# Reading an interface on an SH3 domain-containing protein

## The surface the binder covers

The surface at stake is a patch rich in aromatic rings and edged with charge. It belongs to an SH3 domain-containing protein from Verrucomicrobiota, and the shown sequence may be one domain of it.

Target sequence: MKNRRYTANSDYTVVDRSPLQLVPGDVVTLGPEDQSWPGWVWVTSADRRGSYVPAEVIEARGEEGTAVVRQAFSARDLSVTRGESVEALREVRGWLWCRNAAGEEGWLPEFVLGAG

The partner is a minibinder of 64 residues.

Starting binder: MRTLTARARDAVTGELVEVTVTAVDNPERGSVTVTLSREGVEQTQVAPSLEHGLEINQRKLRIR

Structure prediction before any mutation:
Amino acid sequence: MKNRRYTANSDYTVVDRSPLQLVPGDVVTLGPEDQSWPGWVWVTSADRRGSYVPAEVIEARGEEGTAVVRQAFSARDLSVTRGESVEALREVRGWLWCRNAAGEEGWLPEFVLGAG
Amino acid sequence: MRTLTARARDAVTGELVEVTVTAVDNPERGSVTVTLSREGVEQTQVAPSLEHGLEINQRKLRIR
């Protein structure tokens, strides 16, 4: 499987010092149902950090509105400058997990990467 | 500089709360600096447009 290389068509800067980090077995609280983002589910970790996550990251557990994490997930975003080259390593519904030249990794929305 | 009111999810409770949004165009970069603020807490990002900046804040970043 070859990874795609993209050039950022816009500056994109995100300042989240403490992005949500999940490992398999973590228990999270599900947020209210939200149909505006199909395939994404709001969750809050035990340390009170929240994010939308891909629905396949979790498995809902019963009626208490909790779920168990079944795959590792990081909500870390990658900041880029217009013209910067990045390597896309995976894609989830319009978001790409990318790596920059310095080896930093994080999510970029596809509209920053010239796909639009 | 544009200022408007929007809804964002509280990062702790997950509830929609009212935030003040400040948008500053960066025409030489083709981007917009978008700041959400509520009760003295701010969150800032740079995005290609105000609409994209609001979408990103609602999807990946939440006001605390």

On the target, Trp37, Trp42, Tyr52, Trp95 and Phe111 supply most of the aromatic surface, with Pro109 and Val112 beside them. Asp11 and Asp34 bring negative charge, while Arg48 and Arg82 bring positive charge. The starting binder meets this patch with its first strand, several loops, its fourth strand and its single helix.

Every pose and every verdict on binding below is computed; nobody has measured any of it. Each design is compared with the running best, which at first is the starting binder. Try to answer each problem before reading its solution.

## The loop and helix facing Phe111

Problem: Binder Pro48, in the loop after strand 4, packs against target Ser10, Phe111 and Val112. Binder Arg64, the last residue, has no lasting contact with the target. Before I put Pro48Arg with Arg64Gln on the order sheet, tell me: does the pair hurt predicted binding?

Solution: Yes, predicted binding suffers, and the running best stays as it is. The model no longer places the binder reliably, so no new contacts can be read. One likely factor is that a long, charged arginine suits nonpolar Phe111 and Val112 less well than compact proline does, but the two replacements are not separated.

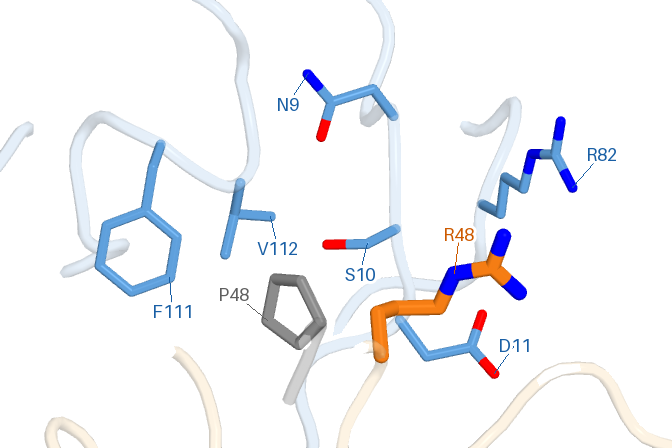
Close-up of Pro48Arg, with the old side chain gray, the new one orange and target residues including Ser10, Phe111 and Val112 blue. The close-ups each come from a single predicted structure, whose polar contacts are dashed; the text follows the consensus of the predictions, so the two can differ.

Problem: Binder His52 sits in the helix and packs against target Phe111. Claim: the His52Arg variant is predicted to bind better than the running best. Agree or disagree?

Solution: Agree, it is predicted to bind better, and it becomes the running best. Arg52 still packs on Phe111. Elsewhere, binder Arg9 now reaches Pro32, Glu55 reaches Ser36 and Ile56 reaches Trp37, while Pro48 lets go of Val112. Arginine is long enough to keep its contact with the ring, but that contact was there before, so it does not explain the gain by itself.

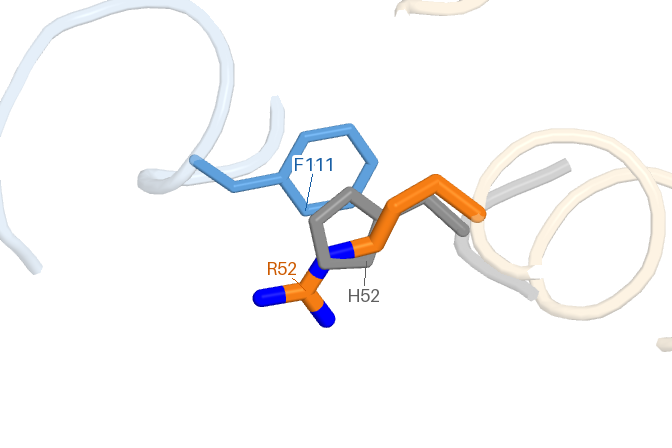
Close-up of His52Arg beside target Phe111.

Problem: Binder Gly53, the next residue in the helix, has no lasting contact with the target. Judge the Gly53Ala variant: does predicted binding drop?

Solution: No, it holds steady at about the same predicted level, and the running best is kept. Ala53 has no lasting contact either. Around it, Arg9 gains a salt bridge with Asp34, Lys60 gains one with Asp77, and Pro48 regains Val112. In exchange, Arg9 loses Pro32, and Glu55 loses Ser36 and Trp37. The small added side chain meets no target surface, which probably explains why so little changes.

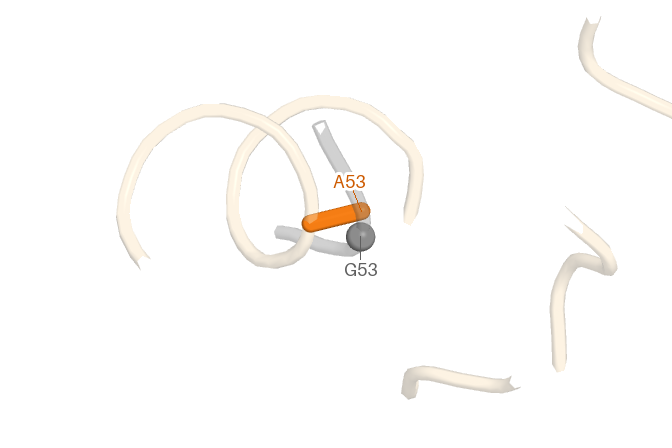
Close-up of Gly53Ala, where no target residue lies close enough to be drawn.

## Strand 4, the tail and the neighbouring loops

Problem: Binder Val46, in strand 4, packs on target Asp11 and Thr13 and shares a backbone-to-backbone hydrogen bond with Thr13. Binder Arg62, near the tail, forms a salt bridge with Asp77. Could Val46Met with Arg62Tyr boost the binder's predicted affinity?

Solution: No, the pair likely reduces binding, so the running best stands. Met46 keeps the contacts of the valine. Tyr62 packs on Trp42 and Ser51, and its side chain hydrogen-bonds to the backbone of Tyr52. However, tyrosine carries no positive charge to pair with Asp77, and that loss may matter more than the new aromatic contact. With two replacements made together, this remains a guess.

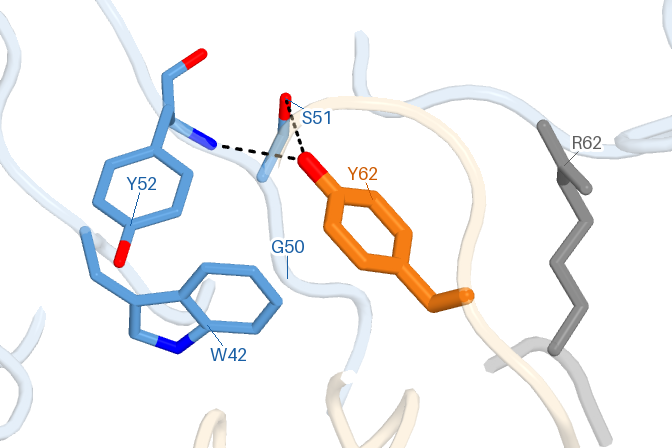
Close-up of Arg62Tyr near target Trp42, Gly50, Ser51 and Tyr52, with the old binder laid onto the new pose.

Problem: Binder Val12 lies in the loop after strand 1 and packs on target Arg48. Binder Arg29, in another loop, packs on Asp11 and forms a salt bridge with it. The backbone of Arg29 also hydrogen-bonds to Arg82, whose like charge sits close by. Before I put Val12Ala with Arg29Phe on the order sheet, tell me: does the pair hurt predicted binding?

Solution: Yes, predicted binding suffers badly, and the running best is unchanged. The binder loses any dependable placement, so the new side chains cannot be assigned contacts. Phenylalanine has no charge to offer Asp11, which is a plausible cause, though the smaller side chain at position 12 may share the blame.

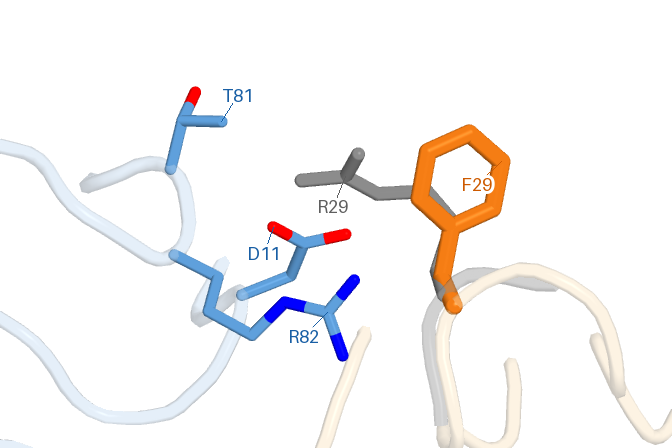
Close-up of Arg29Phe near target Asp11, Thr81 and Arg82, with the variant laid onto the earlier design's pose.

Problem: Binder Ala47, in strand 4, only grazes target Ser10 and Asp11. Claim: the Ala47Met variant is predicted to bind better than the running best. Agree or disagree?

Solution: Agree, it is predicted to bind better, and it is the new running best. Met47 packs on Tyr12, as a longer nonpolar side chain can when an aromatic ring is within reach. The whole pose also shifts. Arg9 trades Pro32 for a salt bridge with Asp34, the Gln43 side chain hydrogen-bonds to the backbone of Val15, and Glu55 loses Ser36 and Trp37. The gain may therefore not be purely local.

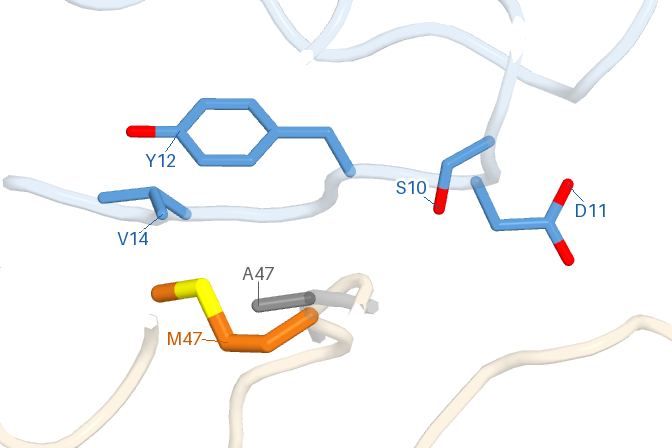
Close-up of Ala47Met near target Ser10, Asp11, Tyr12 and Val14.

Problem: Binder Leu16, in strand 2, and binder Leu61, in the loop after the helix, both lack lasting contact with the target. Judge the Leu16Val and Leu61Ala variant: does predicted binding drop?

Solution: No, it holds steady at about the same predicted level, and the running best is retained. Val16 and Ala61 make no lasting contacts either. Both replacements shorten nonpolar side chains that were not gripping the target, so a small effect is unsurprising.

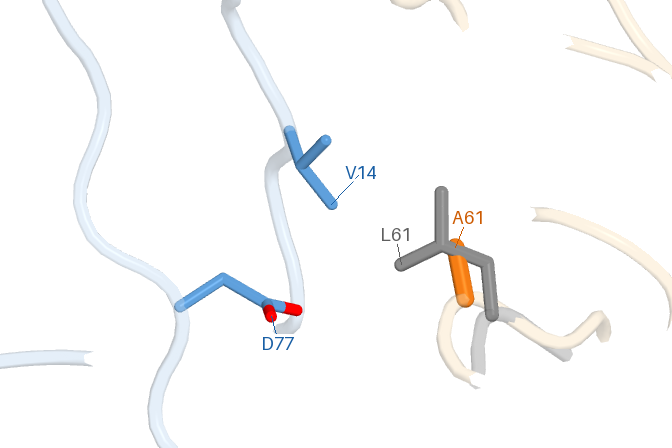
Close-up of Leu61Ala near target Val14 and Asp77.

## The helix end and the charged loops

Problem: Binder Lys60, at the end of the helix, forms a salt bridge with target Asp77 and packs on Trp95. Could Lys60Leu boost the binder's predicted affinity?

Solution: No, it likely reduces binding, and the running best remains. Leu60 finds no lasting contact. Elsewhere, Pro48 gains Val112, while Gln43 loses its hydrogen bond to the backbone of Val15. The likely reason is charge: leucine is nonpolar and cannot pair with Asp77.

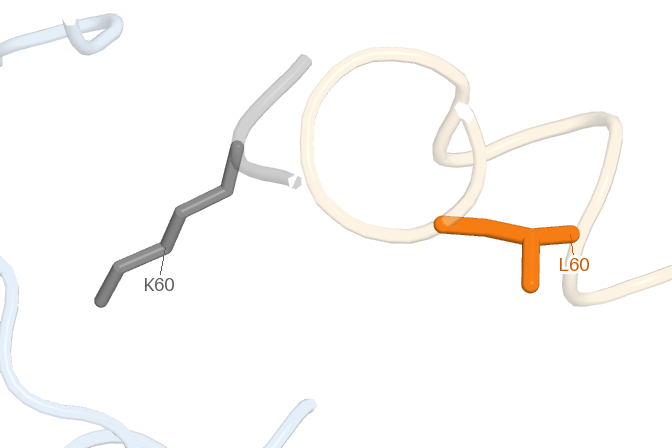
Close-up of Lys60Leu, with the old binder laid onto the new pose and no target residue close enough to be drawn.

Problem: Binder Val12 packs on target Arg48, a positively charged residue. Before I put Val12Glu on the order sheet, tell me: does it hurt predicted binding?

Solution: Yes, predicted binding suffers, and the running best holds its place. Glu12 does form a salt bridge with Arg48, but it gives up the valine's packing. Pro48 gains Val112, and Gln43 loses its hydrogen bond to Val15. An attractive pair of opposite charges has appeared and the prediction is still worse, so these contacts do not fully explain the result.

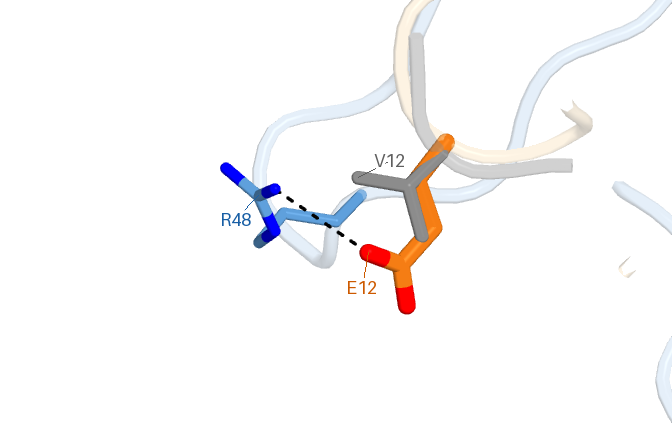
Close-up of Val12Glu beside target Arg48.

Problem: Binder Glu28 offers its backbone in a hydrogen bond to target Arg82. Its neighbour Arg29 packs on Asp11, forms a salt bridge with it and makes its own backbone hydrogen bond to Arg82. Claim: the Glu28Ile and Arg29Glu variant is predicted to bind better than the running best. Agree or disagree?

Solution: Disagree; it is predicted to bind far worse, and the running best is not displaced. No trustworthy placement is left from which to read contacts. Glu29 would set a negative charge where a positive one had met Asp11, and repulsion is a reasonable suspect. The share due to Glu28Ile is unknown.

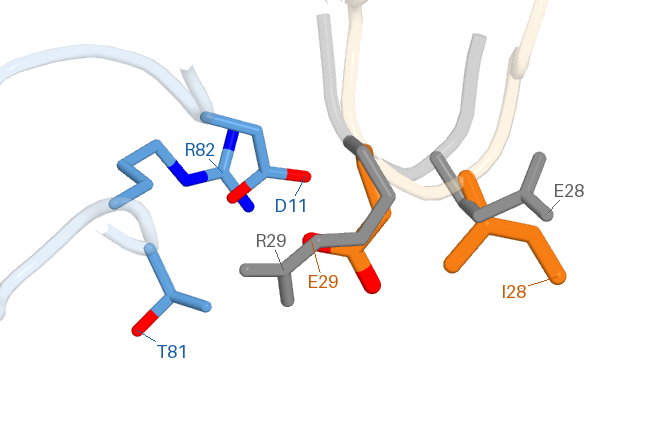
Close-up of Arg29Glu and Glu28Ile near target Asp11, Thr81 and Arg82, with the variant laid onto the earlier design's pose.

Problem: Binder Gly53, in the helix, and binder Leu61, in the loop beyond it, have no lasting contact with the target. Judge the Gly53Ala and Leu61Met variant: does predicted binding drop?

Solution: No, it climbs in the prediction, and this variant becomes the running best. Met61 now packs on Val14, while Ala53 still touches nothing lastingly. The Gln43 hydrogen bond to Val15 is lost. Since Gly53Ala alone was about neutral on an earlier running best, the longer, flexible methionine is the likelier source of the gain, though it was never tried alone.

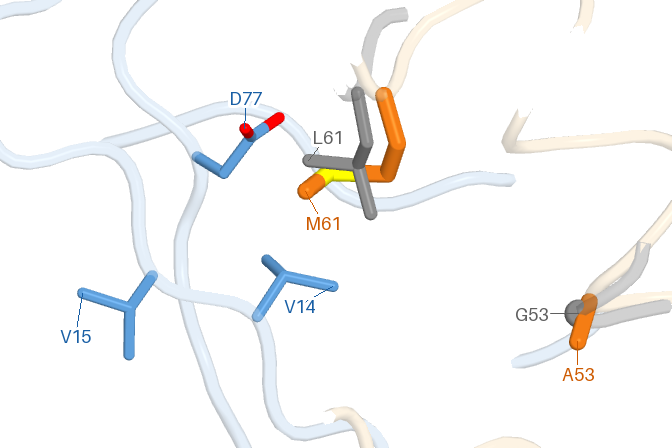
Close-up of Leu61Met and Gly53Ala near target Val14, Val15 and Asp77.

## The first strand, its loop and the residues around them

Problem: Binder Asp10, in strand 1, makes only marginal contact with target Trp42. Binder Thr44, in strand 4, has no lasting contact. Could Asp10Glu with Thr44Glu boost the binder's predicted affinity?

Solution: Yes, the pair likely boosts binding, and it is carried forward as the running best. Glu10 still only brushes Trp42, and Glu44 just reaches target Thr13. Elsewhere, Lys60 adds packing on Trp37. Such slight contacts do not account for the gain, and neither replacement can claim it alone.

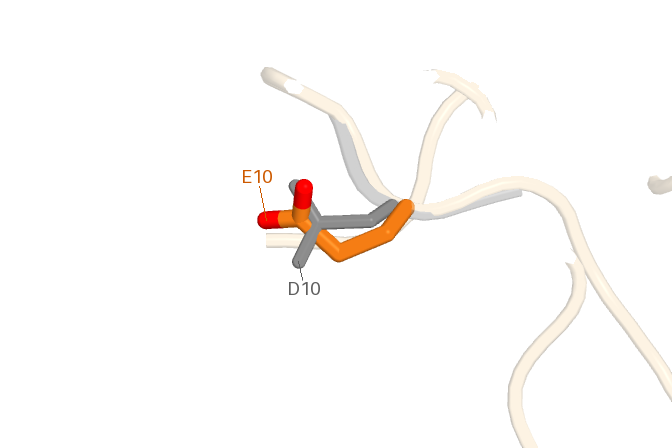
Close-up of Asp10Glu, where no target residue lies close enough to be drawn.

Problem: Binder Ala11, in the loop after strand 1, shares a backbone-to-backbone hydrogen bond with target Gly50. Before I put Ala11Val on the order sheet, tell me: does it hurt predicted binding?

Solution: Yes, predicted binding suffers, so the running best stays. Val11 keeps the hydrogen bond with Gly50. What disappears lies elsewhere: the backbone hydrogen bond from binder Thr13 to Trp42, and the salt bridge between Arg62 and Asp77. The bulkier side chain may disturb the fit around it.

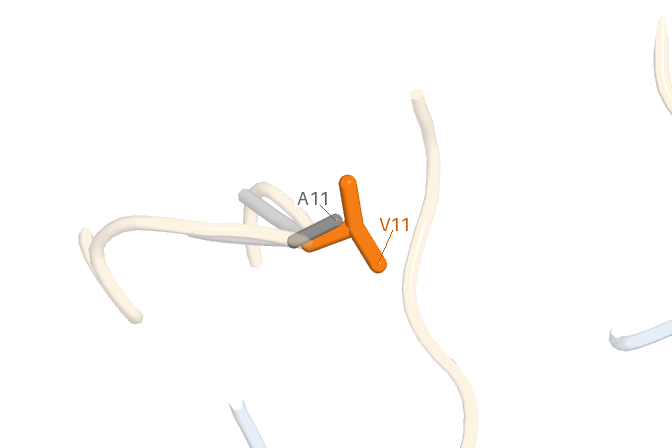
Close-up of Ala11Val, where no target residue lies close enough to be drawn.

Problem: Binder Gly14, at strand 2, grazes target Trp42. Binder Arg59, in the helix, packs on Trp37, and its side chain hydrogen-bonds to the backbone of Ser36. Claim: the Gly14Val and Arg59Leu variant is predicted to bind better than the running best. Agree or disagree?

Solution: Disagree; it is predicted to bind far worse, and the running best is untouched. The binder's placement becomes too uncertain to read. Leucine cannot supply the side-chain hydrogen bond that arginine made, which probably contributes, but the added bulk at position 14 could matter as well.

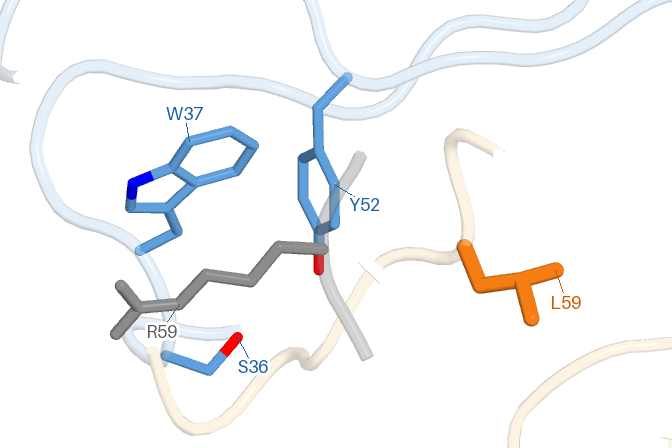
Close-up of Arg59Leu near target Ser36, Trp37 and Tyr52, with the variant laid onto the earlier design's pose.

Problem: Val12Glu returns, now on a different running best. Here binder Val12 packs on target Arg48, and its backbone hydrogen-bonds to target Thr44. Judge the variant: does predicted binding drop?

Solution: Yes, it drops in the prediction, and the running best is kept. Glu12 preserves both contacts and adds a salt bridge with Arg48. Meanwhile binder Thr13 loses its hydrogen bond to Trp42, and Arg62 loses its salt bridge with Asp77. The local contacts look richer, so they do not explain the drop; the losses elsewhere may be part of it.

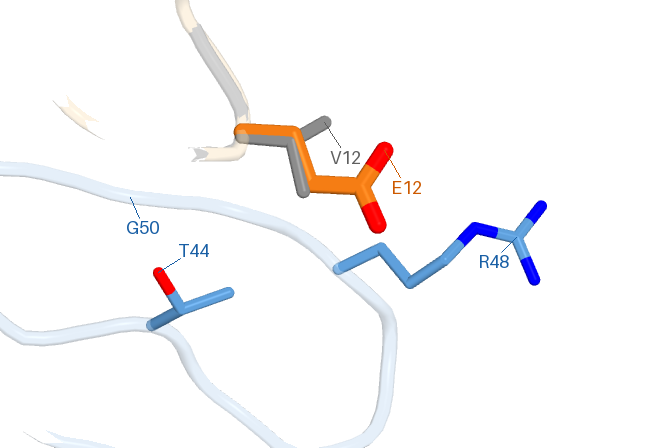
Close-up of Val12Glu near target Thr44, Arg48 and Gly50.

Problem: Binder Pro48 packs on target Ser10 and Phe111. Could Pro48Val boost the binder's predicted affinity?

Solution: No, it likely reduces binding, and the running best goes on unchanged. Val48, also nonpolar, packs on the same two residues. Yet Val46 loses Asp11, Met61 loses Asp77 and Arg62 loses Ser51. The contacts at position 48 itself give no reason for the decline.

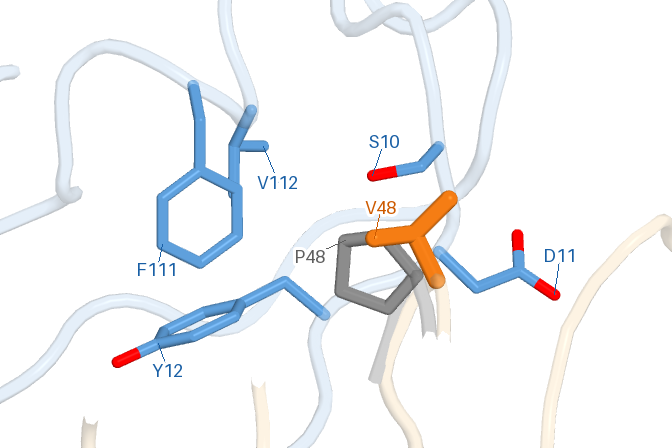
Close-up of Pro48Val near target Ser10, Asp11, Tyr12, Phe111 and Val112.

Problem: Binder Val12 still packs on target Arg48 and hydrogen-bonds through its backbone to Thr44. Before I put Val12Lys on the order sheet, tell me: does it hurt predicted binding?

Solution: Yes, predicted binding suffers, and the running best survives. Lys12 merely skims Thr44 and Arg48. Three hydrogen bonds also vanish: Ala11 with Gly50, Thr13 with Trp42, and Arg59 with the backbone of Ser36. Lysine and Arg48 are both positive, so repulsion is a likely cause.

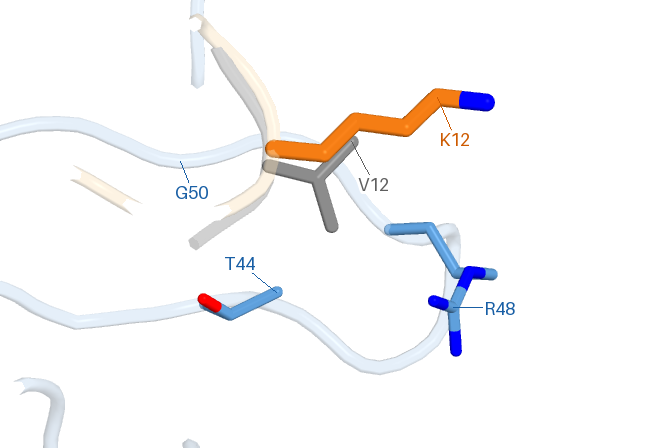
Close-up of Val12Lys near target Thr44, Arg48 and Gly50.

## The loops beside Asp11 and Arg82

Problem: Binder Arg29 forms a salt bridge with target Asp11, and its backbone hydrogen-bonds to Arg82. Binder Glu44 only grazes target Thr13. Claim: the Arg29Lys and Glu44Gln variant is predicted to bind better than the running best. Agree or disagree?

Solution: Disagree; it is predicted to bind worse, and the running best stays put. Lys29 keeps the salt bridge and the backbone hydrogen bond, and Gln44 grazes Thr13 as before. Arg62 loses Ser51 and its salt bridge with Asp77. The positive charge at position 29 is preserved and the negative charge at 44 is not, but the contacts do not show which replacement costs more.

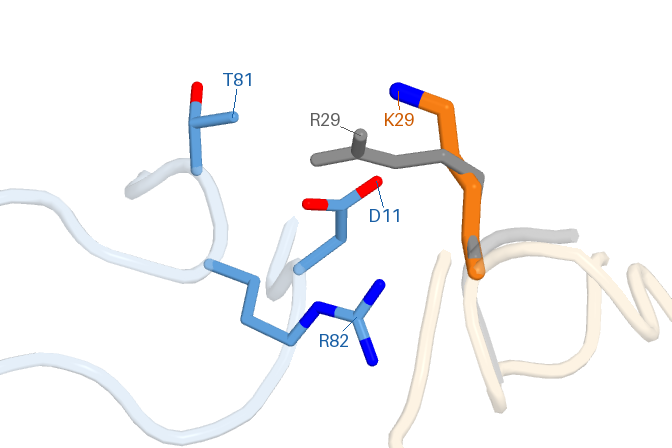
Close-up of Arg29Lys near target Asp11, Thr81 and Arg82.

Problem: Binder Ser31, in strand 3, lightly touches target Ser10 and Asp11. Judge the Ser31Tyr variant: does predicted binding drop?

Solution: Yes, it drops sharply in the prediction, and the running best is not replaced. Tyr31 packs on Asp11, but Glu28 loses its backbone hydrogen bond to Arg82. A large aromatic side chain probably crowds a place that suited a small one.

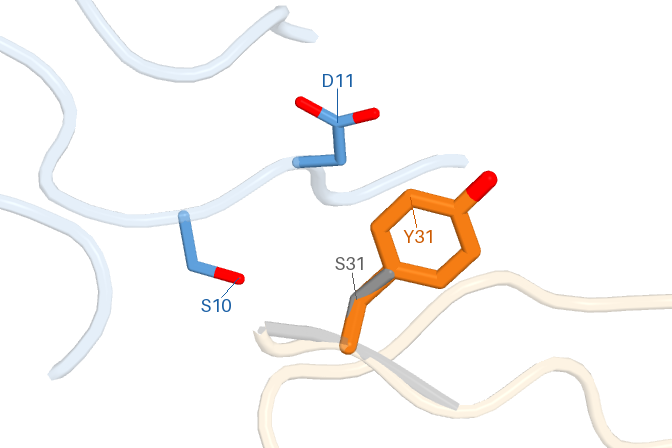
Close-up of Ser31Tyr near target Ser10 and Asp11.

## What this target wants from a binder

The overall best is the running best that combines His52Arg, Ala47Met, Gly53Ala, Leu61Met, Asp10Glu and Thr44Glu. It is predicted to bind far better than the starting binder.

Final binder: MRTLTARAREAVTGELVEVTVTAVDNPERGSVTVTLSREGVEQEQVMPSLERALEINQRKMRIR

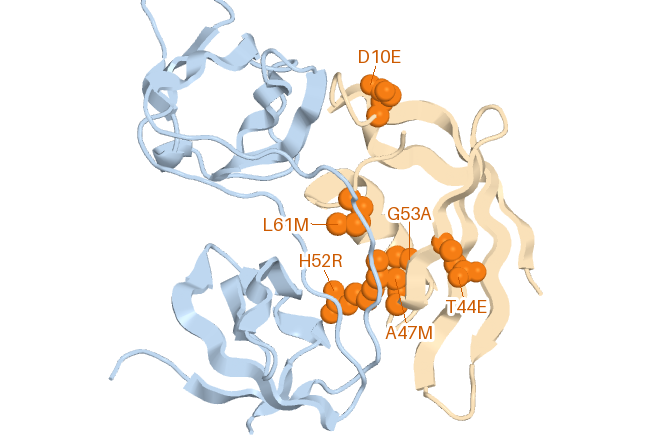
The whole final complex, with the target pale blue, the binder pale orange and the side chains that differ from the start as orange spheres.

The predictions favor a helix that sets Ile56 against Trp95, Pro109 and Phe111, with basic residues around it. Lys60 should stay positive to meet Asp77, since leucine there is predicted to be worse. Arg59 and Arg62 also look worth keeping, though each was replaced only alongside another residue. Arginine is favored over histidine at position 52.

Nonpolar reach helps where a ring or aliphatic surface is open: methionine at 47 meets Tyr12, and methionine at 61, probably the useful half of its pair, meets Val14. Proline is favored at 48, where valine alone, and arginine with a partner, are predicted to be worse.

Near target Arg48, keep valine at position 12. Glutamate and lysine each fall short there, so gaining a salt bridge is no guarantee of a better prediction. Keep arginine at 29 facing Asp11: phenylalanine and glutamate came with far worse predictions and lysine with a worse one, though always in company. Keep side chains small at 11 and 31.

Avoid, then, removing positive charge opposite Asp11 or Asp77, and avoid adding bulk where the loops and strand 3 fit closely. The gain from glutamate at 10 and 44 is best treated as a joint, unexplained result.